Side-chain swaps in an antibody Fv modelled against ClpS

The target is the bacterial ATP-dependent Clp protease adapter protein ClpS: MSAMNEQDPRHQEGVAVKERPETRKPPMYQVIMHNDDYTPMEFVVGVLQVVFNKSVPVAHEIMLSVHKGGRGMCGVFPHEVAVAKMNKVHKMARANQFPLRCSVEAT

The starting Fv, numbered sequentially along each chain, is: VH: QVQLQQPGAELVKPGASVKLSCKASGYTSDKIFMNWVKQRPGQGLEWIGNILPADGFINYNERFKSKATLTVDTSSSTAYMQLSSLTSDDSAVYYCARDSPESRGIAYWGQGTLVTVSA VL: EIVMTQAAPSVPVTPGESVSISCRSSKSLLNIFGLTFLYWFLQRPGQSPQLLIYRVSNRDSGVPDRFSGSGSGTAFTLRISRVEAEDVGVYYCLQHLYSSYTFGAGTKLELK

The two are predicted to dock like this:
């Protein structure tokens, strides 16, 4: 079952239930990892596996995108989940003395 | 070359607070941790904590969490450590020490500030 | 808390000798990413500590090649070949596994 979406806007949110609008997913956000030239590649791969559940080959591809392209997309999530994953990356990195940074960006 | 400038000495009274400074010059980056280390006369080294200037994230040694407060002023490239409720046990040399990218740990040391807590 | 033990508080040496200084940790310093953050510092009399060896075996820039580091897991060694007078001082090991640093108590290198 898809996550209940939030309607919006100027529409009648929560006042009277009419049917049809279409079911909508919540807005989704991407978590972007940024290159810093200090964080070891092995750590980046480990974070991608632990926080984003990436397989080793996929984590390595994303790590190379970060290293060579300056940024890599780690996953797409609802806003609260994206922020939680970003914060987990930062906490893990800082606990290991690395400045690794992610951001949460609209899709 | 990274240079870390610390005042040479501070004389303080018991129960007071002191705020120690560490000014970085030369190559400086807000993505490099600044560490603080205590050394009592004739004793070994104790790590107090560190701070990442880029986001203000702090790691504390638990033994120092209620004693030390770490801050940075990125506009002046200066790190600070405030020591509170001073006692004679706080009399020591306090170093700031900066990580390097190559070492992924402490590489550059200031000259230290001698704090003397005396009635 | 990881305890770092330097069993010898001092080591007397004659210039030209080779010496080894040991450092042991209370648990393995190999992290889940395959990295070991183990460091050696020299503090000469009246001076700040100076980095010698980072991440077990890498010499810092400008450190003579007579200094070498080795070890893994819980046991680490700093070797100094052909000791010189300027090598006197206190040698500290340091680890930073996870969120805290722990220094060894130091080993003082003294001329006989």
């Amino acid at each position: 079952m898809s996550a209940m979406n939030e309607q919006d806007p100027r529409h009648q949110e929560g006042v009277a239930v009419k049917e049809r609008p279409e079911t909508r997913k919540p807005p989704m956000y991407q978590v972007i990892m940024h290159n810093d030239d200090y964080t070891p590649m092995e750590f980046v791969v480990g974070v991608l596996q632990v926080v984003f559940n990436k397989s080793v080959p996929v984590a390595h591809e994303i790590m190379l995108s970060v290293h060579k392209g300056g940024r890599g997309m780690c996953g797409v999530f609802p806003h609260e989940v994206a922020v939680a994953k970003m914060n987990k990356v930062h906490k893990m990195a800082r606990a290991n003395q690395f400045p690794l940074r992610c951001s949460v960006e609209a899709t | 070359q990274v240079q870390l400038q610390q005042p040479g000495a501070e004389l303080v009274k018991p129960g007071a607070s002191v705020k120690l400074s560490c000014k970085a010059s030369g190559y400086t980056s807000d993505k490099i941790f600044m560490n603080w280390v205590k050394q009592r006369p004739g004793q070994g080294l104790e790590w107090i904590g560190n701070i990442l200037p880029a986001d203000g994230f702090i790691n504390y040694n638990e033994r120092f969490k209620s004693k030390a407060t770490l801050t940075v002023d990125t506009s002046s490239s200066t790190a600070y450590m405030q020591l509170s409720s001073l006692t004679s046990d706080d009399s020591a040399v306090y170093y700031c020490a900066r990580d390097s990218p190559e070492s992924r740990g402490i590489a550059y040391w200031g000259q230290g500030t001698l704090v003397t807590v005396s009635a | 808390e990881i305890v770092m033990t330097q069993a010898a508080p001092s080591v007397p040496v004659t210039p030209g000798e080779s010496v080894s200084i040991s450092c042991r940790s209370s648990k393995s310093l190999l992290n889940i990413f395959g990295l070991t953050f183990l460091y050696w510092f020299l503090q000469r009399p009246g001076q700040s500590p100076q980095l010698l060896i980072y991440r077990v075996s890498n010499r810092d820039s400008g450190v003579p090649d007579r200094f070498s580091g080795s070890g893994s897991g819980t046991a680490f060694t700093l070797r100094i070949s052909r000791v010189e007078a300027e090598d006197v001082g206190v040698y500290y090991c340091l680890q930073h596994l996870y969120s805290s640093y722990t220094f060894g108590a130091g080993t003082k290198l003294e001329l006989k």

All structures and binding outcomes here are computed predictions, and none comes from an assay.

The predicted outcome of heavy-chain D99A is improved engagement of the target, and this mutant becomes the baseline. Asp99 only grazes target Gln97, Ala99 has no steady contact, and heavy-chain Lys31 stops packing against target Tyr38. The contacts do not explain the gain, though removing a charge from the interface may help.

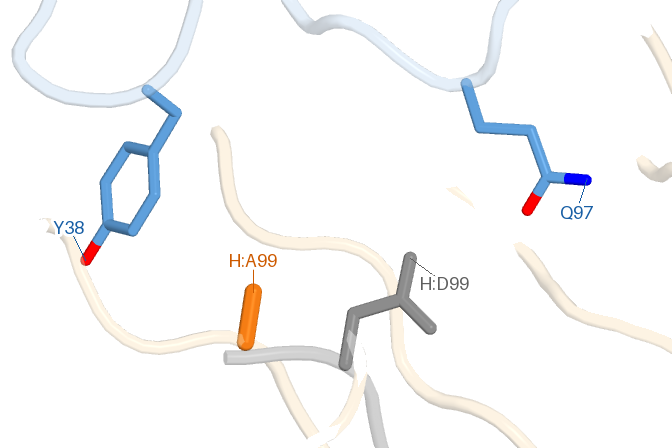
Heavy-chain D99A near target Tyr38 and Gln97, with the old side chain gray, the new one orange and target residues blue. Dashes in these pictures mark polar contacts in a single prediction; the description keeps to bonds found in a majority of the models.

Our model estimates that heavy-chain F33L/S100I greatly diminishes binding. In the baseline, Phe33 lies against target Arg94, Gln97 and Phe98, while Ser100 just reaches target Tyr38. The mutant cannot be placed reliably on ClpS. Losing the aromatic ring is a plausible cause, but neither swap is tested alone.

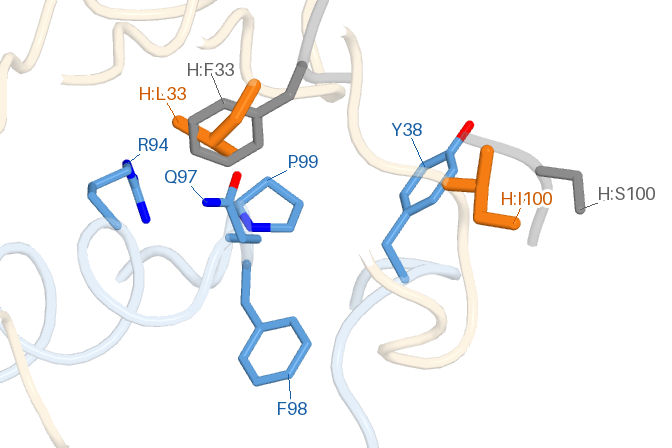
Heavy-chain F33L/S100I with target Tyr38, Arg94, Gln97 and Phe98.

With heavy-chain P101I and light-chain S99V, the Fv is predicted to be comparable to the baseline, which is retained. Ile101 rests on target Tyr38 as proline does. Val99 keeps a backbone hydrogen bond to target Gln97 but trades the one to target Ala95 for packing. Heavy-chain Asn59 gains a bond to Gln97, so the changes may offset each other.

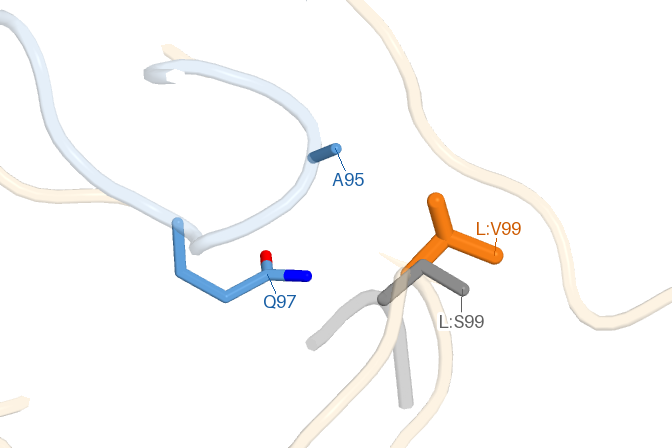
Light-chain S99V beside target Ala95 and Gln97.

Under heavy-chain I32M/N35Y, modelled binding is far worse. Ile32 originally contacts target Tyr38 and Asn35 skims target Gln97, whereas the mutant yields no trustworthy arrangement. A bulky tyrosine may not fit at position 35, although the methionine could also be responsible.

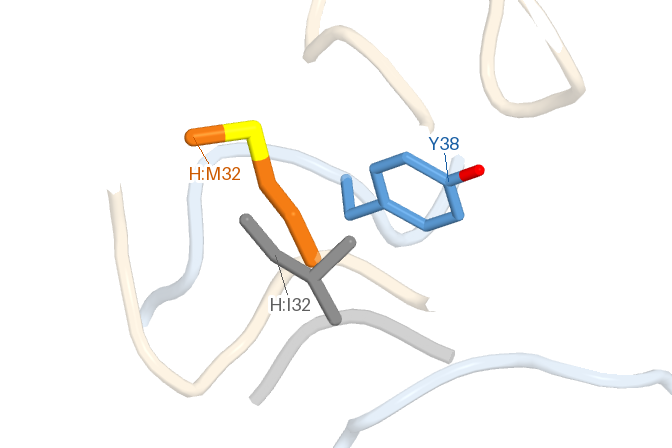
Heavy-chain I32M beside target Tyr38.

For light-chain Y98G/Y101N, the predicted outcome is a large improvement, and both swaps enter the baseline. Gly98 preserves the backbone hydrogen bond to target Gln97, and Asn101 hydrogen-bonds to that glutamine where Tyr101 merely leans on it. Light-chain His96 and the backbone of light-chain Ser100 also gain bonds to it, while light-chain Phe33 loses target Gly46. Shedding the rings may let this loop settle around the glutamine, whose amide can both donate and accept hydrogen bonds.

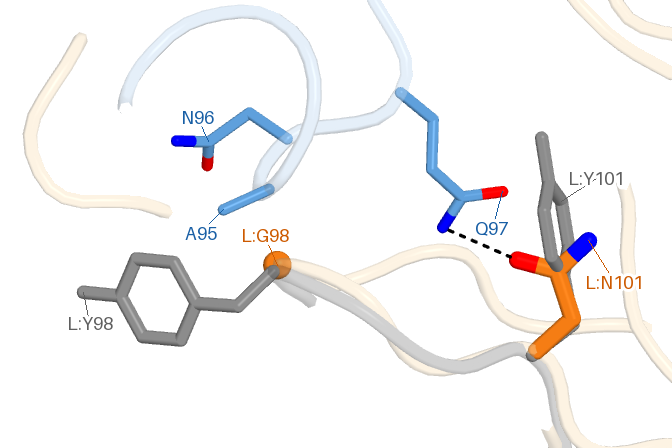
Light-chain Y98G/Y101N with target Ala95, Asn96 and Gln97.

Heavy-chain D55S/F57Y is estimated to diminish binding. Tyr57 lies along target Arg94 as Phe57 does, but Ser55 scarcely reaches the arginine with which Asp55 forms a salt bridge. The lost charge pair is the likelier cause, and new packing of light-chain Phe37 on target Pro40 does not make up the difference.

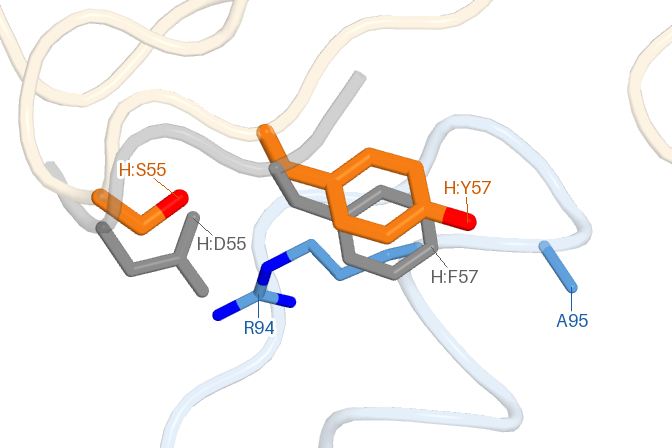
Heavy-chain D55S/F57Y beside target Arg94 and Ala95.

The light-chain S100T mutant is a comparable predicted binder to the baseline and is not adopted. Both residues bond to target Gln97 through their backbone, which probably leaves the extra methyl group little to contribute.

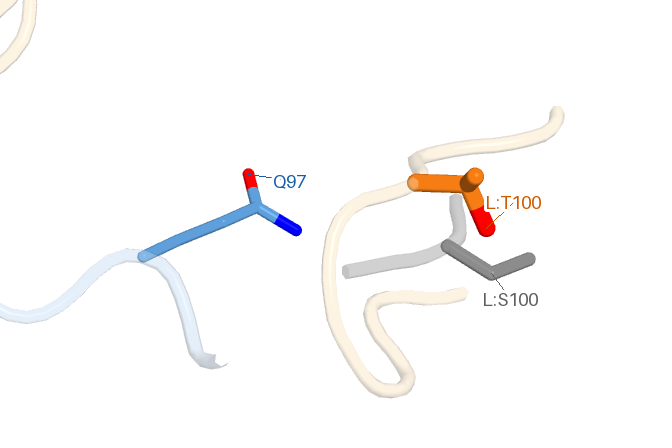
Light-chain S100T beside target Gln97.

Under heavy-chain P101A and light-chain G98P, computed binding is worse. Ala101 keeps target Tyr38 but loses Asp37, and Pro98 gives up the backbone bond to target Gln97, only brushing Ala95 and Asn96. Heavy-chain Ala99 also loses the Tyr38 contact it has by now acquired, although heavy-chain Lys31 reaches target Pro99 and light-chain Phe33 regains target Gly46. Proline's restricted backbone may distort the light-chain loop, but the smaller alanine could share the blame.

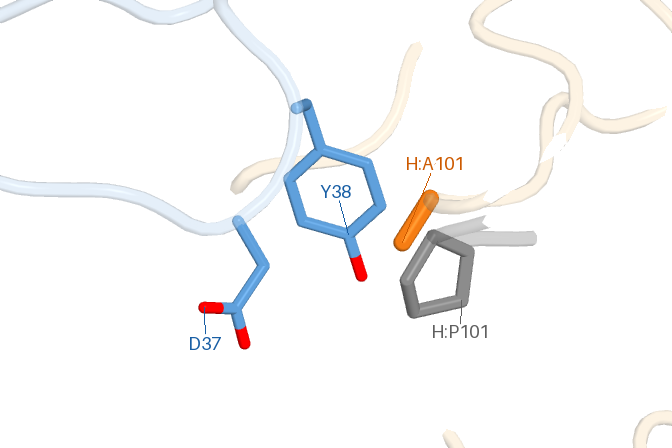
Heavy-chain P101A beside target Asp37 and Tyr38.

The expected outcome of heavy-chain K31D with light-chain G98E is essentially no change in engagement, so the baseline stands. Asp31 forms a salt bridge with target Arg101, which Lys31 hardly contacts, and Glu98 retains the backbone bond to target Gln97. The new charge pair may be worth little, or the glutamate may cancel its benefit.

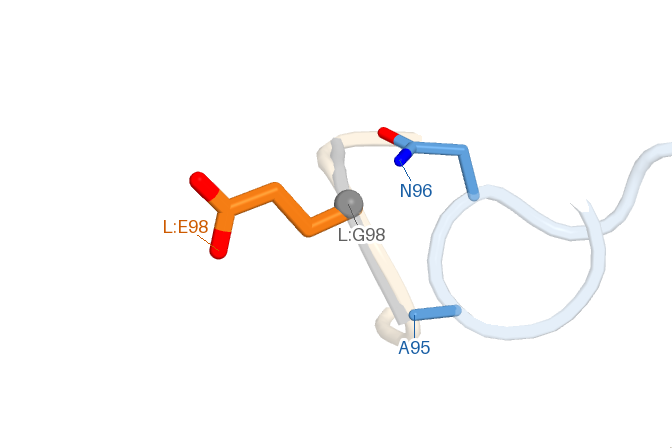
Light-chain G98E near target Ala95 and Asn96.

Our model estimates that heavy-chain I32V/R104K boosts binding, and the pair is carried forward. Both positions keep their packing against target Tyr38, and Lys104 adds a hydrogen bond to the backbone of target Asp37. Light-chain Phe33 and Phe37 pick up target Gly46 and Pro40, respectively. Slightly smaller side chains may permit a closer fit, though neither swap can be credited separately.

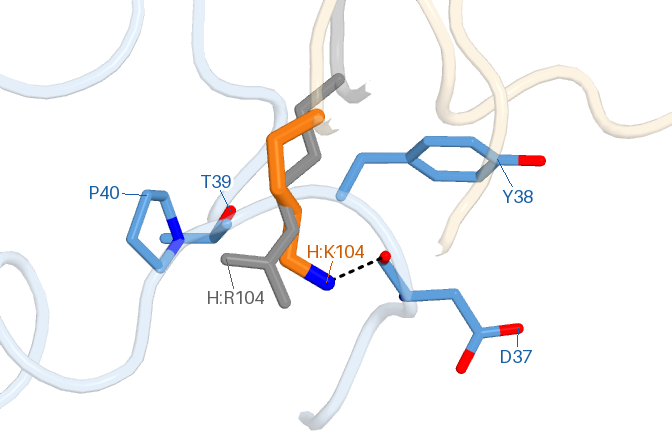
Heavy-chain R104K with target Asp37, Tyr38, Thr39 and Pro40.

With heavy-chain P101L/K104R, the Fv is a weaker predicted binder than the new baseline. Leu101 still meets target Asp37 and Tyr38, and Arg104 reproduces the lysine's contacts, so these offer no explanation. The bond to the Asp37 backbone is evidently not unique to lysine.

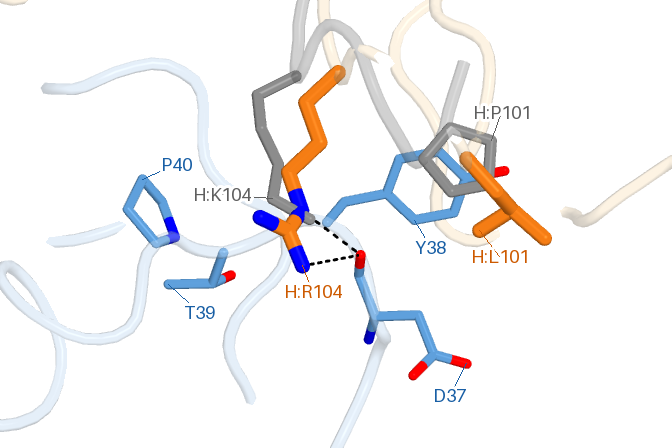
Heavy-chain P101L/K104R with target Asp37, Tyr38, Thr39 and Pro40.

Under heavy-chain F33Y and light-chain H96R, predicted binding is largely unaffected, and neither swap is kept. Tyr33 preserves the ring's packing against target Gln97 and Phe98 and adds a bond to the Phe98 backbone. Arg96, like histidine, contacts both residues and bonds to the backbone of target Asn96, while its bond to Gln97 now goes to the backbone. Conserved packing may account for the tolerance.

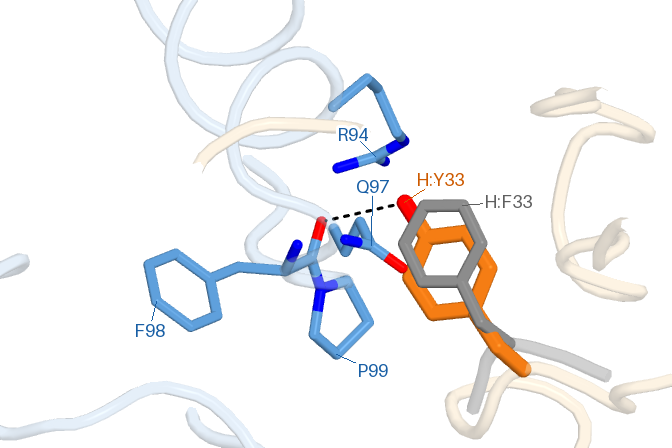
Heavy-chain F33Y with target Arg94, Gln97, Phe98 and Pro99.

For light-chain L35E, the computed outcome is no appreciable change, and the baseline remains. Leu35 sits against target Pro40 and Glu42, whereas Glu35 keeps only Glu42 and brings like charges together. That this costs so little suggests a forgiving, perhaps solvent-exposed position.

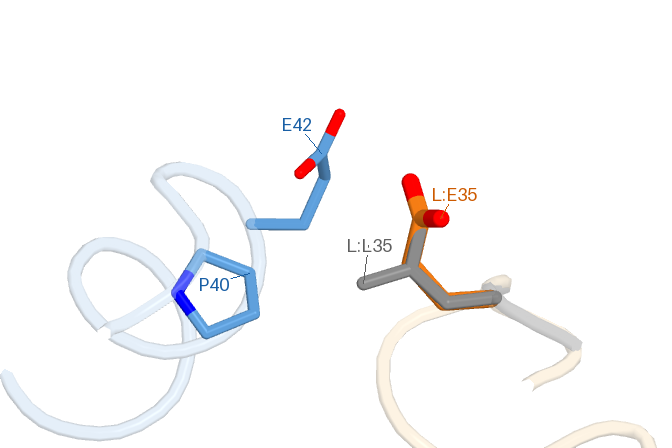
Light-chain L35E beside target Pro40 and Glu42.

Heavy-chain K31Y is estimated to leave binding about the same and is set aside. Tyrosine rests against target Arg101, replacing a lysine whose positive charge lies close to it, but light-chain Phe33 loses target Gly46. As with the earlier aspartate, relieving this apparent repulsion brings no net gain.

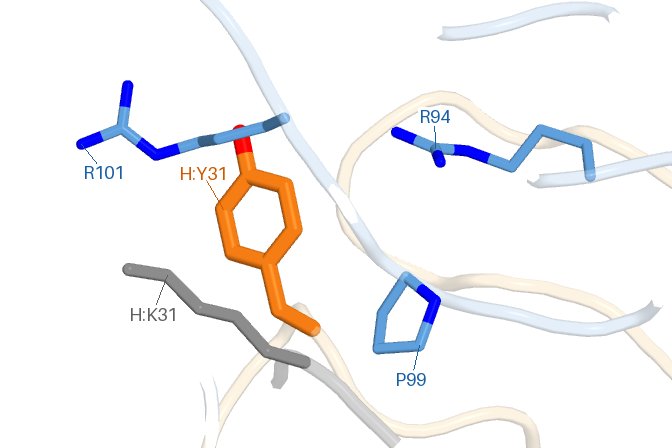
Heavy-chain K31Y with target Arg94, Pro99 and Arg101.

The heavy-chain S100H/P101L mutant is predicted to bind more weakly than the baseline. His100, like serine, only skims target Tyr38, and Leu101 keeps Tyr38 but loses target Asp37. The loop appears to rearrange: heavy-chain Glu102 and Ser103 gain bonds to the target backbone, while heavy-chain Ala99 and Lys104 leave Tyr38 and the lysine loses its bond to Asp37. The new bonds seem a poor exchange for the original fit.

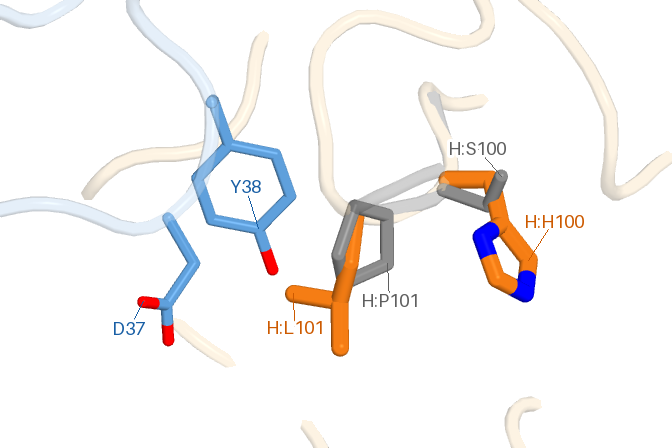
Heavy-chain S100H/P101L beside target Asp37 and Tyr38.

Under heavy-chain F33N/L52D, modelled binding is worse. Phe33 covers target Gln97 and Phe98, and Leu52 covers target Arg94 and Pro99, but Asn33 and Asp52 make only glancing contact with Gln97 and Arg94, respectively. The aspartate forms no salt bridge, so the pair apparently surrenders nonpolar packing for nothing in return.

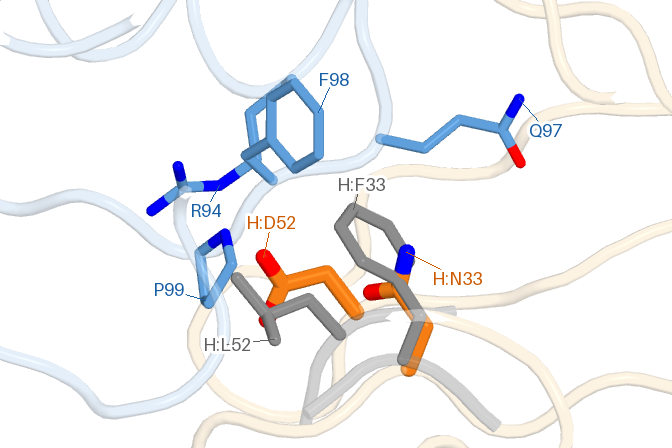
Heavy-chain F33N/L52D with target Arg94, Gln97, Phe98 and Pro99.

The best design overall carries heavy-chain I32V/D99A/R104K and light-chain Y98G/Y101N. Its interface is modelled with confidence, and it is predicted to bind far better than the starting Fv. Its sequence is: VH: QVQLQQPGAELVKPGASVKLSCKASGYTSDKVFMNWVKQRPGQGLEWIGNILPADGFINYNERFKSKATLTVDTSSSTAYMQLSSLTSDDSAVYYCARASPESKGIAYWGQGTLVTVSA VL: EIVMTQAAPSVPVTPGESVSISCRSSKSLLNIFGLTFLYWFLQRPGQSPQLLIYRVSNRDSGVPDRFSGSGSGTAFTLRISRVEAEDVGVYYCLQHLGSSNTFGAGTKLELK

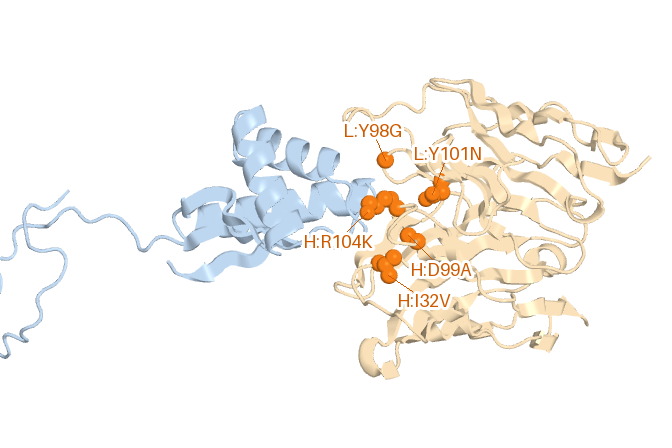
The final complex, with ClpS pale blue, the Fv pale orange and side chains that differ from the start as orange spheres.

The predictions favor a binder that surrounds target Gln97 with hydrogen-bonding partners: heavy-chain Asn50, light-chain His96 and Asn101, and the backbone of light-chain residues 98 and 100. Alongside these they favor an aromatic ring at heavy-chain 33 against target Gln97 and Phe98, and, around target Arg94, an acid at heavy-chain 55 with nonpolar Leu52 and Phe57 from the same chain. Target Asp37 and Tyr38 are best served by compact heavy-chain Val32, Ala99 and Pro101 together with Lys104. Heavy-chain 31 and light-chain 35 tolerate the swaps tried without gaining from them.

The predictions disfavor mutants that remove the ring at heavy-chain 33 or the salt bridge at heavy-chain 55, or that place tyrosine at heavy-chain 35, aspartate at heavy-chain 52 or proline at light-chain 98. Alanine and leucine at heavy-chain 101 also accompany losses, although isoleucine is tolerated. Each of these cautions rests on paired swaps, so the blame assigned to any single residue remains an inference.